An exposed leucine, lying just ahead of a short β-strand, marked the binding site on the target, a PAAR domain-containing protein from Gammaproteobacteria. Variants of a 64-residue minibinder were compared at this site. All structures and changes in binding described here came from computational prediction, and none was measured experimentally.

Target sequence: MRTIIQGKKVILVGDTTTTGGKVLSGSPLANQTQALARKGDPVFCPACKATGMISEGSTLANIAGVEIALEGHKVTCGCPDGCKLVASA

Starting binder sequence: SEKKFKKLLKKFKKIFQKKFNDDEGKELQELLEVFIKKGLKNPKVRRLIIIVDDDNVTIEAEEQ

Predicted complex (target, then binder):
Amino acid sequence: MRTIIQGKKVILVGDTTTTGGKVLSGSPLANQTQALARKGDPVFCPACKATGMISEGSTLANIAGVEIALEGHKVTCGCPDGCKLVASA
Amino acid sequence: SEKKFKKLLKKFKKIFQKKFNDDEGKELQELLEVFIKKGLKNPKVRRLIIIVDDDNVTIEAEEQ
């Protein structure tokens, strides 16, 4: 069962983006079997053929002072402003 | 051990009800339940540190 924060699903390693990207790595803490992603974590973007990063996070919950990433949060990668996190499970 | 875990969660629930709105408190309770259960089962994690202040919750995992 995926945890909800501020009405949005938490993001895990292996989740996708609206541009077909994939979250590459995450925090030391896991939800189920996958690590939770946080602001600043790397995301591969196939449209850019490069690694971007999660640029938004939760103001309610953080891991070691770094905000937890949620579904719909922005990814900065060189694509237009339409690149956002998707909770794929 | 399970009885102590449930008592701990109840204490957090009361703290969250005082500091956060109902939706935030419920979400934070569920988050902590997952992490405490996982921390109890993960041999790499020696200690979980949970800091609750007026605006947010910080979770830290101390590893071996």

In the starting model, that leucine, target Leu60, was surrounded by binder Phe20, Glu24, Leu28 and Asn56. The binder's second strand paired with the target backbone from Leu60 to Ala64, and its second helix lay across two target loop segments, Thr3 to Gly7 and Leu29 to Gln32. Each design was made from, and compared with, the best sequence so far, termed the reference. All substitutions were in the binder.

Changing lysine 38 to threonine greatly improved predicted binding. At this position in the second helix, lysine had formed a hydrogen bond to the backbone of target Gln32. Threonine bonded instead to the backbone of target Asn31 and rested against Leu29 and Ala30. Its short side chain, carrying both a hydroxyl and a methyl group, probably suited a loop that offered polar backbone beside nonpolar side chains. Elsewhere, binder Ile59 gained contact with target Ile63, and binder Phe35 lost contact with target Leu36. This design became the reference.

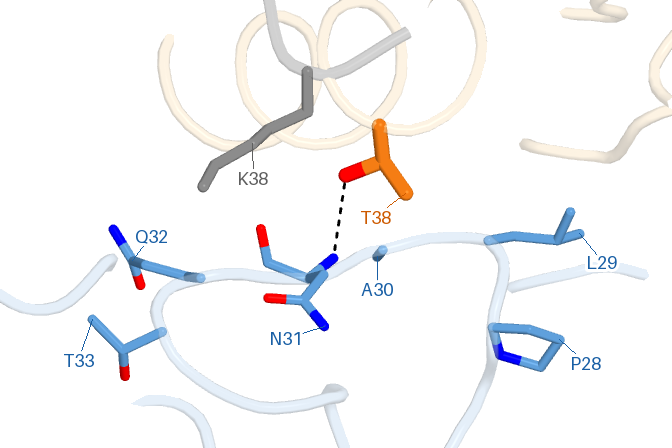
Lysine 38 to threonine beside target Leu29, Ala30, Asn31 and Gln32, with the old side chain in gray, the new one in orange and target residues in blue. The close-ups each come from a single predicted structure, whose polar contacts are dashed; the description keeps to bonds found in a majority of the models.

Glutamate 27 to aspartate, combined with valine 57 to isoleucine, was expected to reduce affinity sharply. From the second helix, Glu27 had lain against target Ile4 and Ile5 and hydrogen-bonded to the backbone of Gln6 and Gly7. The shorter aspartate reached only Ile5 and Gln6. In the strand, Ile57 kept the backbone pairing and added contact with target Ala61, while binder Ile59 parted from target Ile63. Lost reach at position 27 was a plausible cause, but the substitutions were not tested separately. Neither was retained.

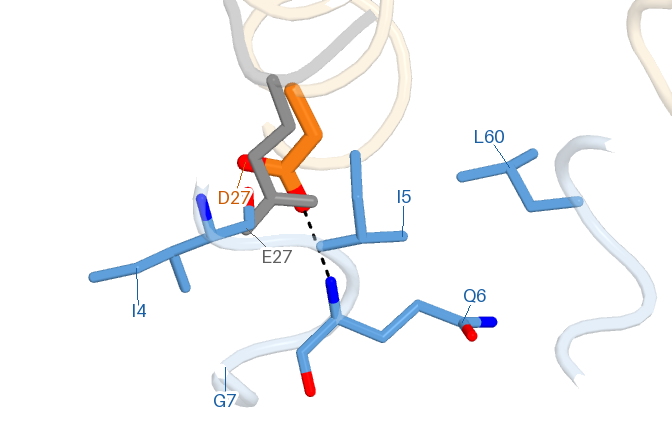
Glutamate 27 to aspartate, shown with target Ile4, Ile5, Gln6 and Gly7.

With asparagine 56 changed to lysine, predicted binding was reduced. Either side chain, in the loop preceding the second strand, leaned on target Leu60. The only contact lost was between binder Ile59 and target Ile63, which offered no clear explanation. The reference kept Asn56.

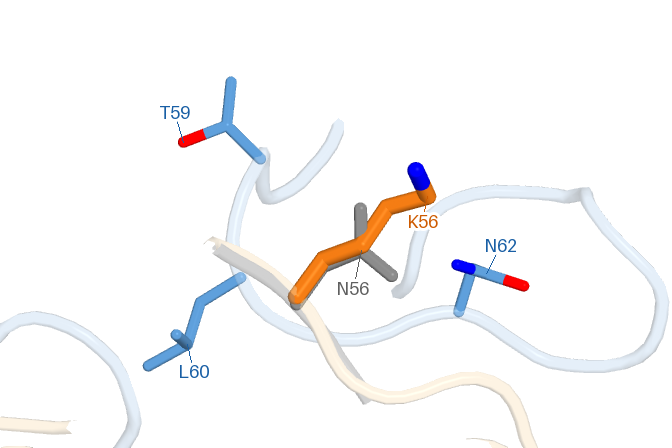
Asparagine 56 to lysine near target Thr59, Leu60 and Asn62.

The next design paired glutamate 30 to aspartate with asparagine 56 to glycine, and predicted binding was greatly reduced. Both substitutions shortened a contacting residue: Asp30 in the helix scarcely reached target Thr3, and Gly56 only grazed target Leu60. Binder Leu31, Thr38 and Ile59 also lost their contacts with target Ile68, Leu29 and Ile63, respectively, although Phe35 picked up target Leu36 and Ile59 picked up target Leu29. Thinner packing or a more flexible loop could have contributed, and neither substitution could be singled out. Both were discarded.

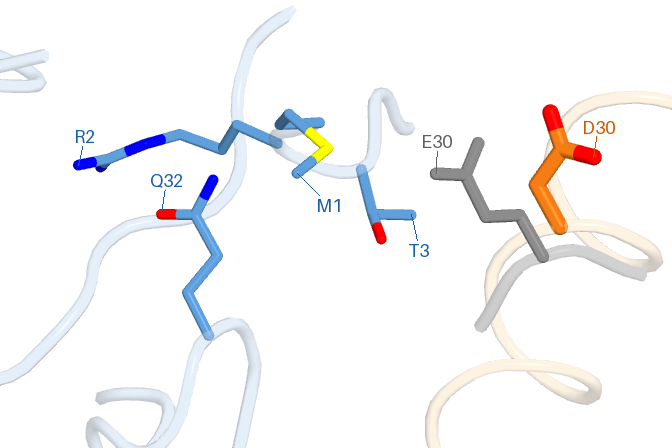
Glutamate 30 to aspartate, shown with target Met1, Arg2, Thr3 and Gln32.

Isoleucine 59 to leucine was expected to enhance affinity. This strand residue kept its backbone hydrogen bonds to target Asn62 and Ala64 but no longer touched Ile63. The contacts did not account for the gain, though they suggested that packing against target Ile63 was dispensable. Leu59 joined Thr38 in the reference.

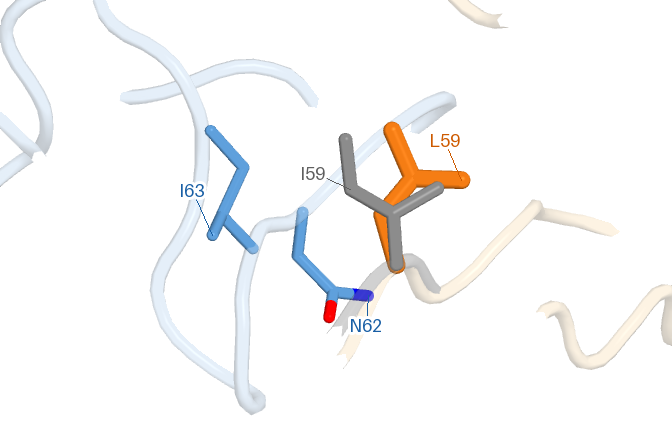
Isoleucine 59 to leucine opposite target Asn62 and Ile63.

Substituting valine 57 to tyrosine together with threonine 58 to leucine greatly reduced predicted binding. Val57 had paired with the backbone of target Leu60 and Asn62, and Thr58 had both touched and hydrogen-bonded to Asn62. The variant could not be placed reliably on the target, so its contacts were unknown. A bulky ring may have crowded the paired strands, and leucine lacked the threonine hydroxyl, but these effects could not be separated. The reference stood.

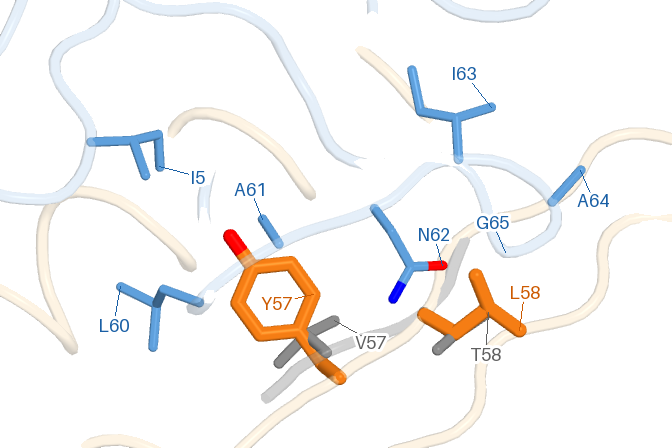
Valine 57 to tyrosine and threonine 58 to leucine, overlaid on the reference pose, with target Ile5 and Leu60 through Gly65.

Asparagine 56 to lysine, now examined alongside Leu59, left predicted binding essentially unchanged. Lysine again preserved the contact with target Leu60. Its earlier penalty therefore did not appear to reflect a general intolerance of lysine at this position. The substitution was not adopted.

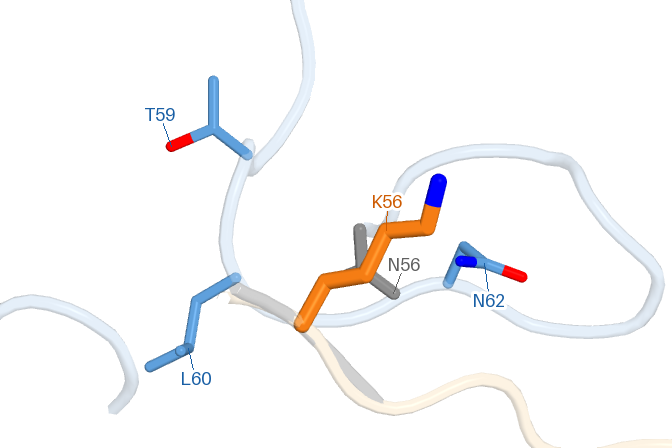
Asparagine 56 to lysine, drawn with target Thr59, Leu60 and Asn62.

Valine 34 to glutamine was expected to reduce affinity. Valine, one helical turn from Thr38, had sat against target Ala30 and Gln32, whereas glutamine merely brushed these residues, Thr3 and Asn31. Binder Thr38 also lost contact with target Leu29, while binder Leu31 gained target Thr3. A compact nonpolar side chain apparently seated the helix on this loop better than a flexible polar one, and Val34 was kept.

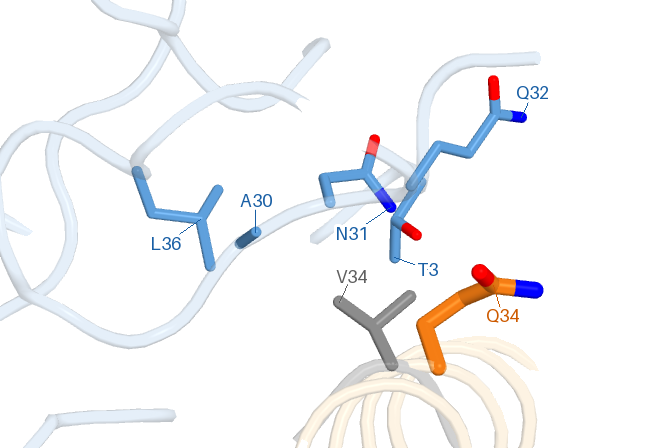
Valine 34 to glutamine among target Thr3, Ala30, Asn31 and Gln32.

Predicted binding was about the same after changing asparagine 56 to arginine. Like asparagine and lysine, arginine lay against target Leu60, and its added length and charge brought no evident benefit. The reference was retained.

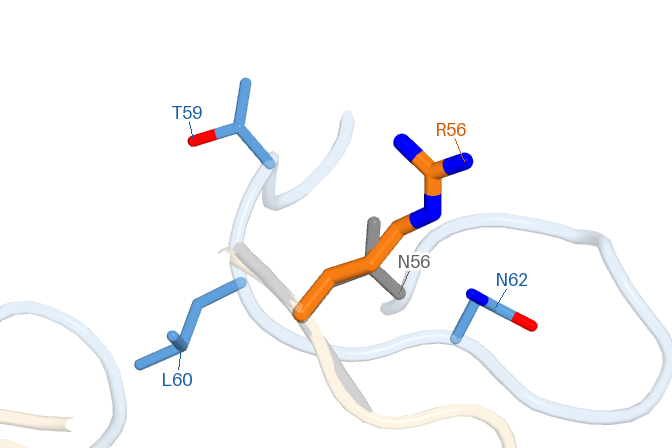
Asparagine 56 to arginine near target Thr59, Leu60 and Asn62.

Leucine 28 to lysine produced a large reduction in predicted binding. Leu28 had extended from the second helix to meet target Leu60, and with lysine no dependable model of the complex was obtained. The likely cost was that of placing a charged amine in a hydrophobic contact. The design was set aside.

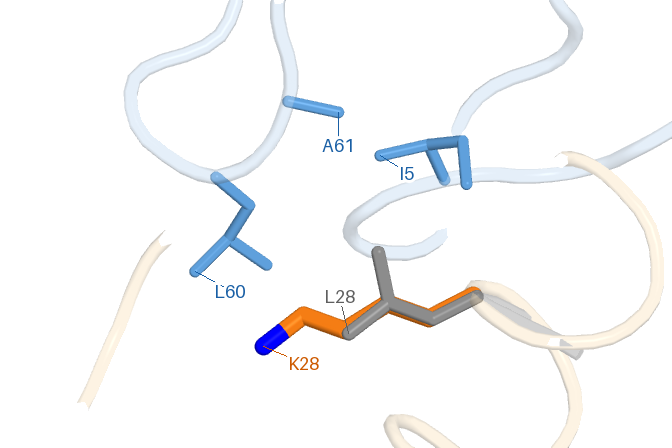
Leucine 28 to lysine, shown with target Ile5, Leu60 and Ala61.

Glutamate 27 to methionine was expected to reduce affinity substantially. Methionine still touched target Ile4 but gave up Ile5 and the hydrogen bonds to the backbone of Gln6 and Gly7. Together with the aspartate-containing design, this suggested that the target loop called for a hydrogen-bonding group held at the length of a glutamate. Glu27 stayed in place.

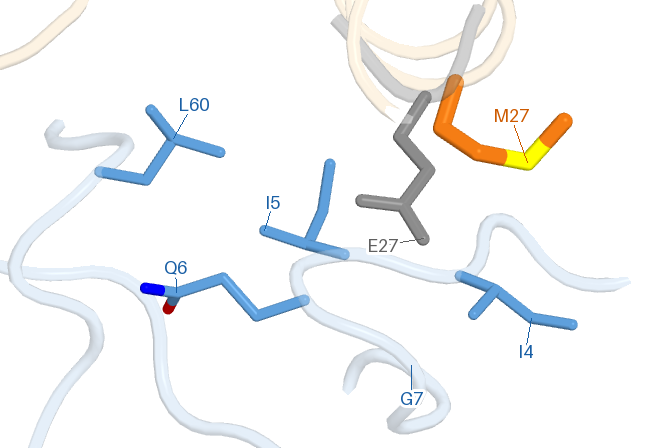
Glutamate 27 to methionine beside target Ile4 through Gly7.

When glycine 25 to alanine was combined with leucine 59 to methionine, predicted binding was improved. Position 25, in the second helix, made no persistent target contact as either residue, and Met59 kept the same backbone bonds to target Asn62 and Ala64. The contacts thus left the gain unexplained. Alanine may have stabilized the helix, or methionine may have fitted better beside the target strand, but neither was tested alone. Both entered the reference.

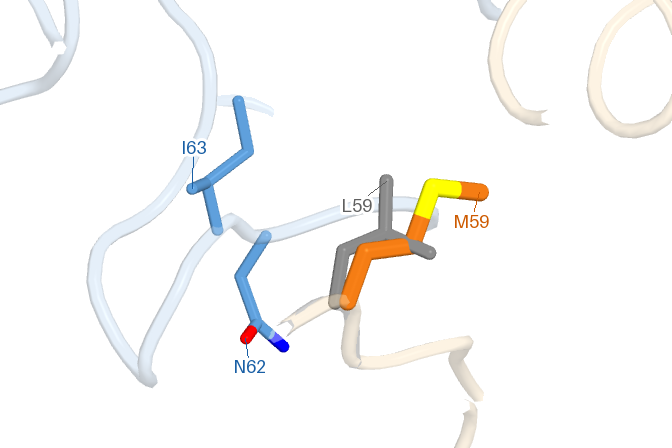
Leucine 59 to methionine opposite target Asn62 and Ile63.

Threonine 58 to serine had little effect on predicted binding. Serine preserved the hydrogen bond to target Asn62 while losing the packing against it, and binder Glu60 lost contact with target Ala64. The hydroxyl appeared sufficient at this strand position without the methyl group. The reference kept Thr58.

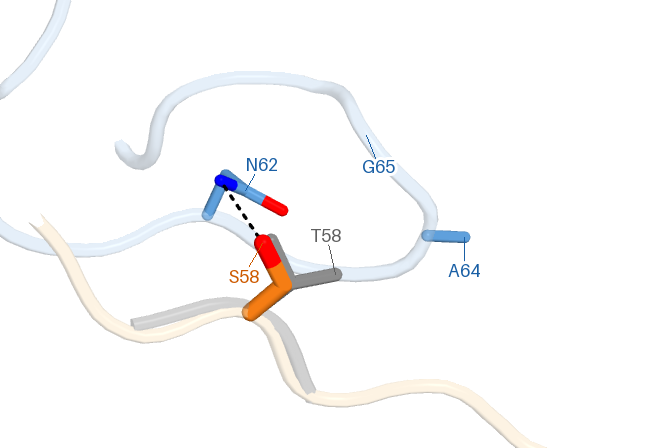
Threonine 58 to serine, shown with target Asn62, Ala64 and Gly65.

Changing alanine 61 to glutamate reduced predicted binding. Both residues, late in the binder's second strand, touched target Leu29, so no lost contact explained the result. A carboxylate was presumably a poorer neighbor for that leucine than a methyl group. The substitution was dropped.

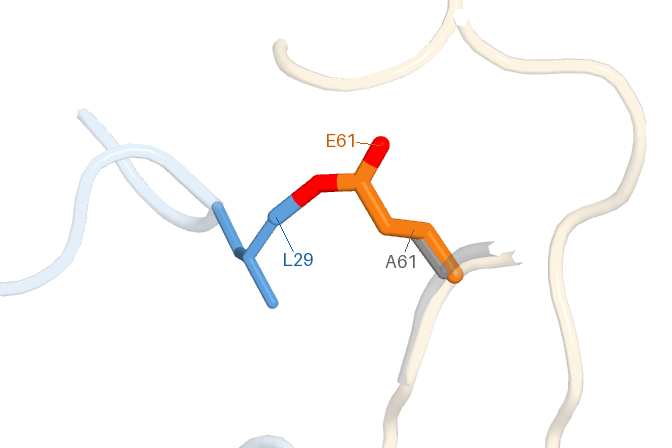
Binder alanine 61 to glutamate next to target Leu29.

Leucine 31 to isoleucine was expected to leave affinity about the same. From the middle of the second helix, leucine had contacted target Ile5, and isoleucine additionally reached Thr3 and Ile68. Either aliphatic shape seemed adequate, with no advantage from the wider contact, and Leu31 was retained.

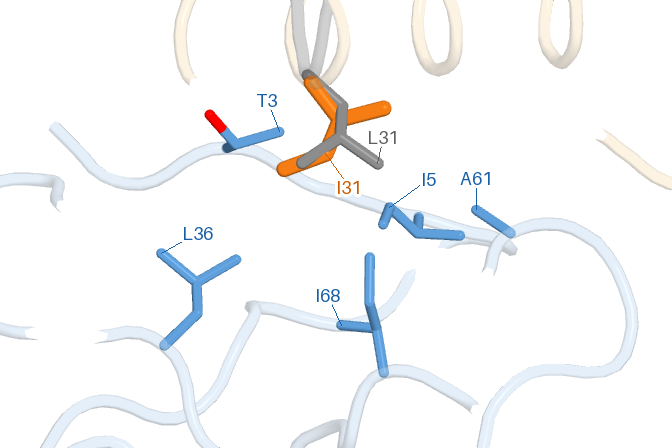
Leucine 31 to isoleucine among target Thr3, Ile5, Leu36 and Ile68.

With threonine 38 changed to isoleucine, predicted binding was greatly reduced. Isoleucine kept contact with target Ala30 but lost Leu29 and the hydrogen bond to the Asn31 backbone. Binder Val34 also came away from target Ala30 and Gln32, although binder Leu31 gained target Thr3. Since threonine and isoleucine are both β-branched, the advantage of threonine probably lay in its hydroxyl and smaller size. Thr38 remained in the reference.

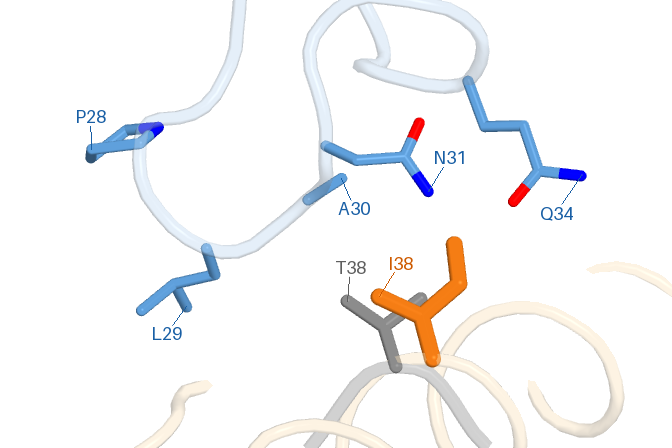
Threonine 38 to isoleucine beside target Pro28, Leu29, Ala30 and Asn31.

Phenylalanine 20 to asparagine was expected to reduce affinity. The aromatic ring had reached from a binder loop to cover target Leu60, which asparagine hardly touched. Farther away, binder Val34 lost target Gln32 and Thr38 lost target Leu29 and Ala30, while binder Leu31 and Phe35 gained target Thr3 and Ala30, respectively. Removing the ring may have both uncovered Leu60 and shifted the helix. Phe20 was kept.

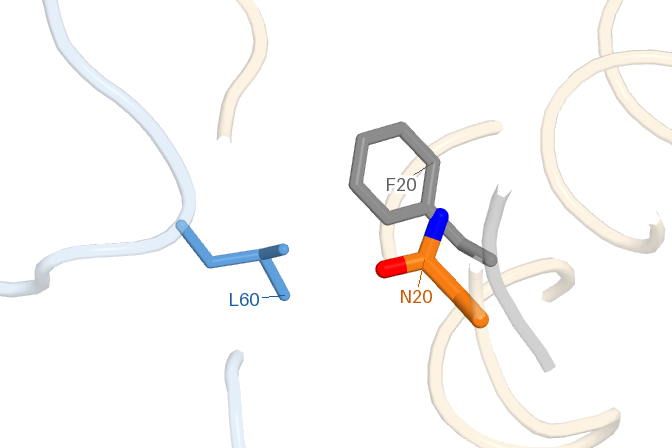
Phenylalanine 20 to asparagine next to target Leu60.

A design carrying leucine 28 to glutamate and leucine 31 to tyrosine showed greatly reduced predicted binding. These helix leucines had contacted target Leu60 and Ile5, respectively, and the variant's position on the target was too uncertain to assign contacts. The result was consistent with the earlier cost of a charge at position 28, although the bulk of tyrosine could also have contributed. Neither substitution was kept.

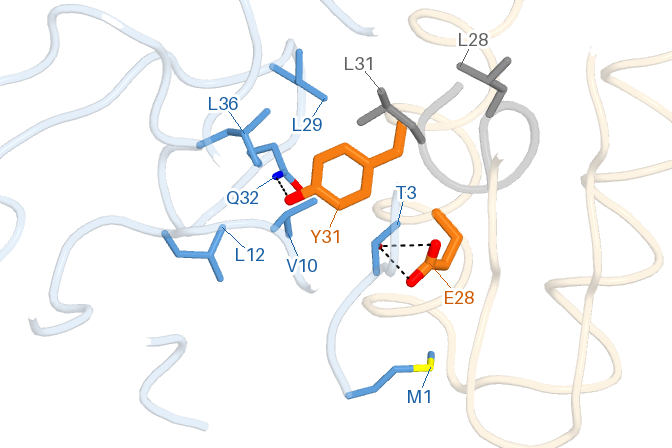
Leucine 28 to glutamate and leucine 31 to tyrosine, shown with target residues including Thr3, Leu29, Gln32 and Leu36.

The best design overall carried glycine 25 to alanine, lysine 38 to threonine and isoleucine 59 to methionine. Its predicted binding was greatly improved over that of the starting sequence, and its interface was modelled with confidence.

Final binder sequence: SEKKFKKLLKKFKKIFQKKFNDDEAKELQELLEVFIKTGLKNPKVRRLIIIVDDDNVTMEAEEQ

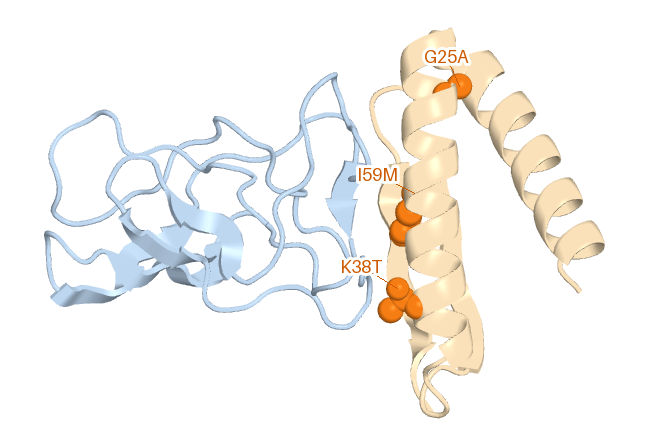
The final complex, with the target in pale blue, the binder in pale orange and side chains that differ from the start as orange spheres.

Overall, the predictions favored a binder that covered target Leu60 with hydrophobic side chains, Phe20 and Leu28, and placed polar groups of suitable length against the backbone of the target's loops: Glu27 at target Gln6 and Gly7, and Thr38 at target Asn31. Between these anchors, they favored leucine or isoleucine at binder position 31 and a compact valine at 34. Along the strand, they favored intact backbone pairing through positions 57 and 59, threonine or serine at 58, and alanine at 61 facing target Leu29. Leucine was preferred to isoleucine at 59, and methionine there did better still when accompanied by Ala25. Position 56 accepted lysine or arginine in the Leu59 background, without benefit. The predictions disfavored charge at 28, glutamate at 61, polar replacements at 20 or 34, and loss of the side-chain hydrogen bonds at 27 or 38, as well as enlarging 57 and 58 together or shortening 30 and 56 together.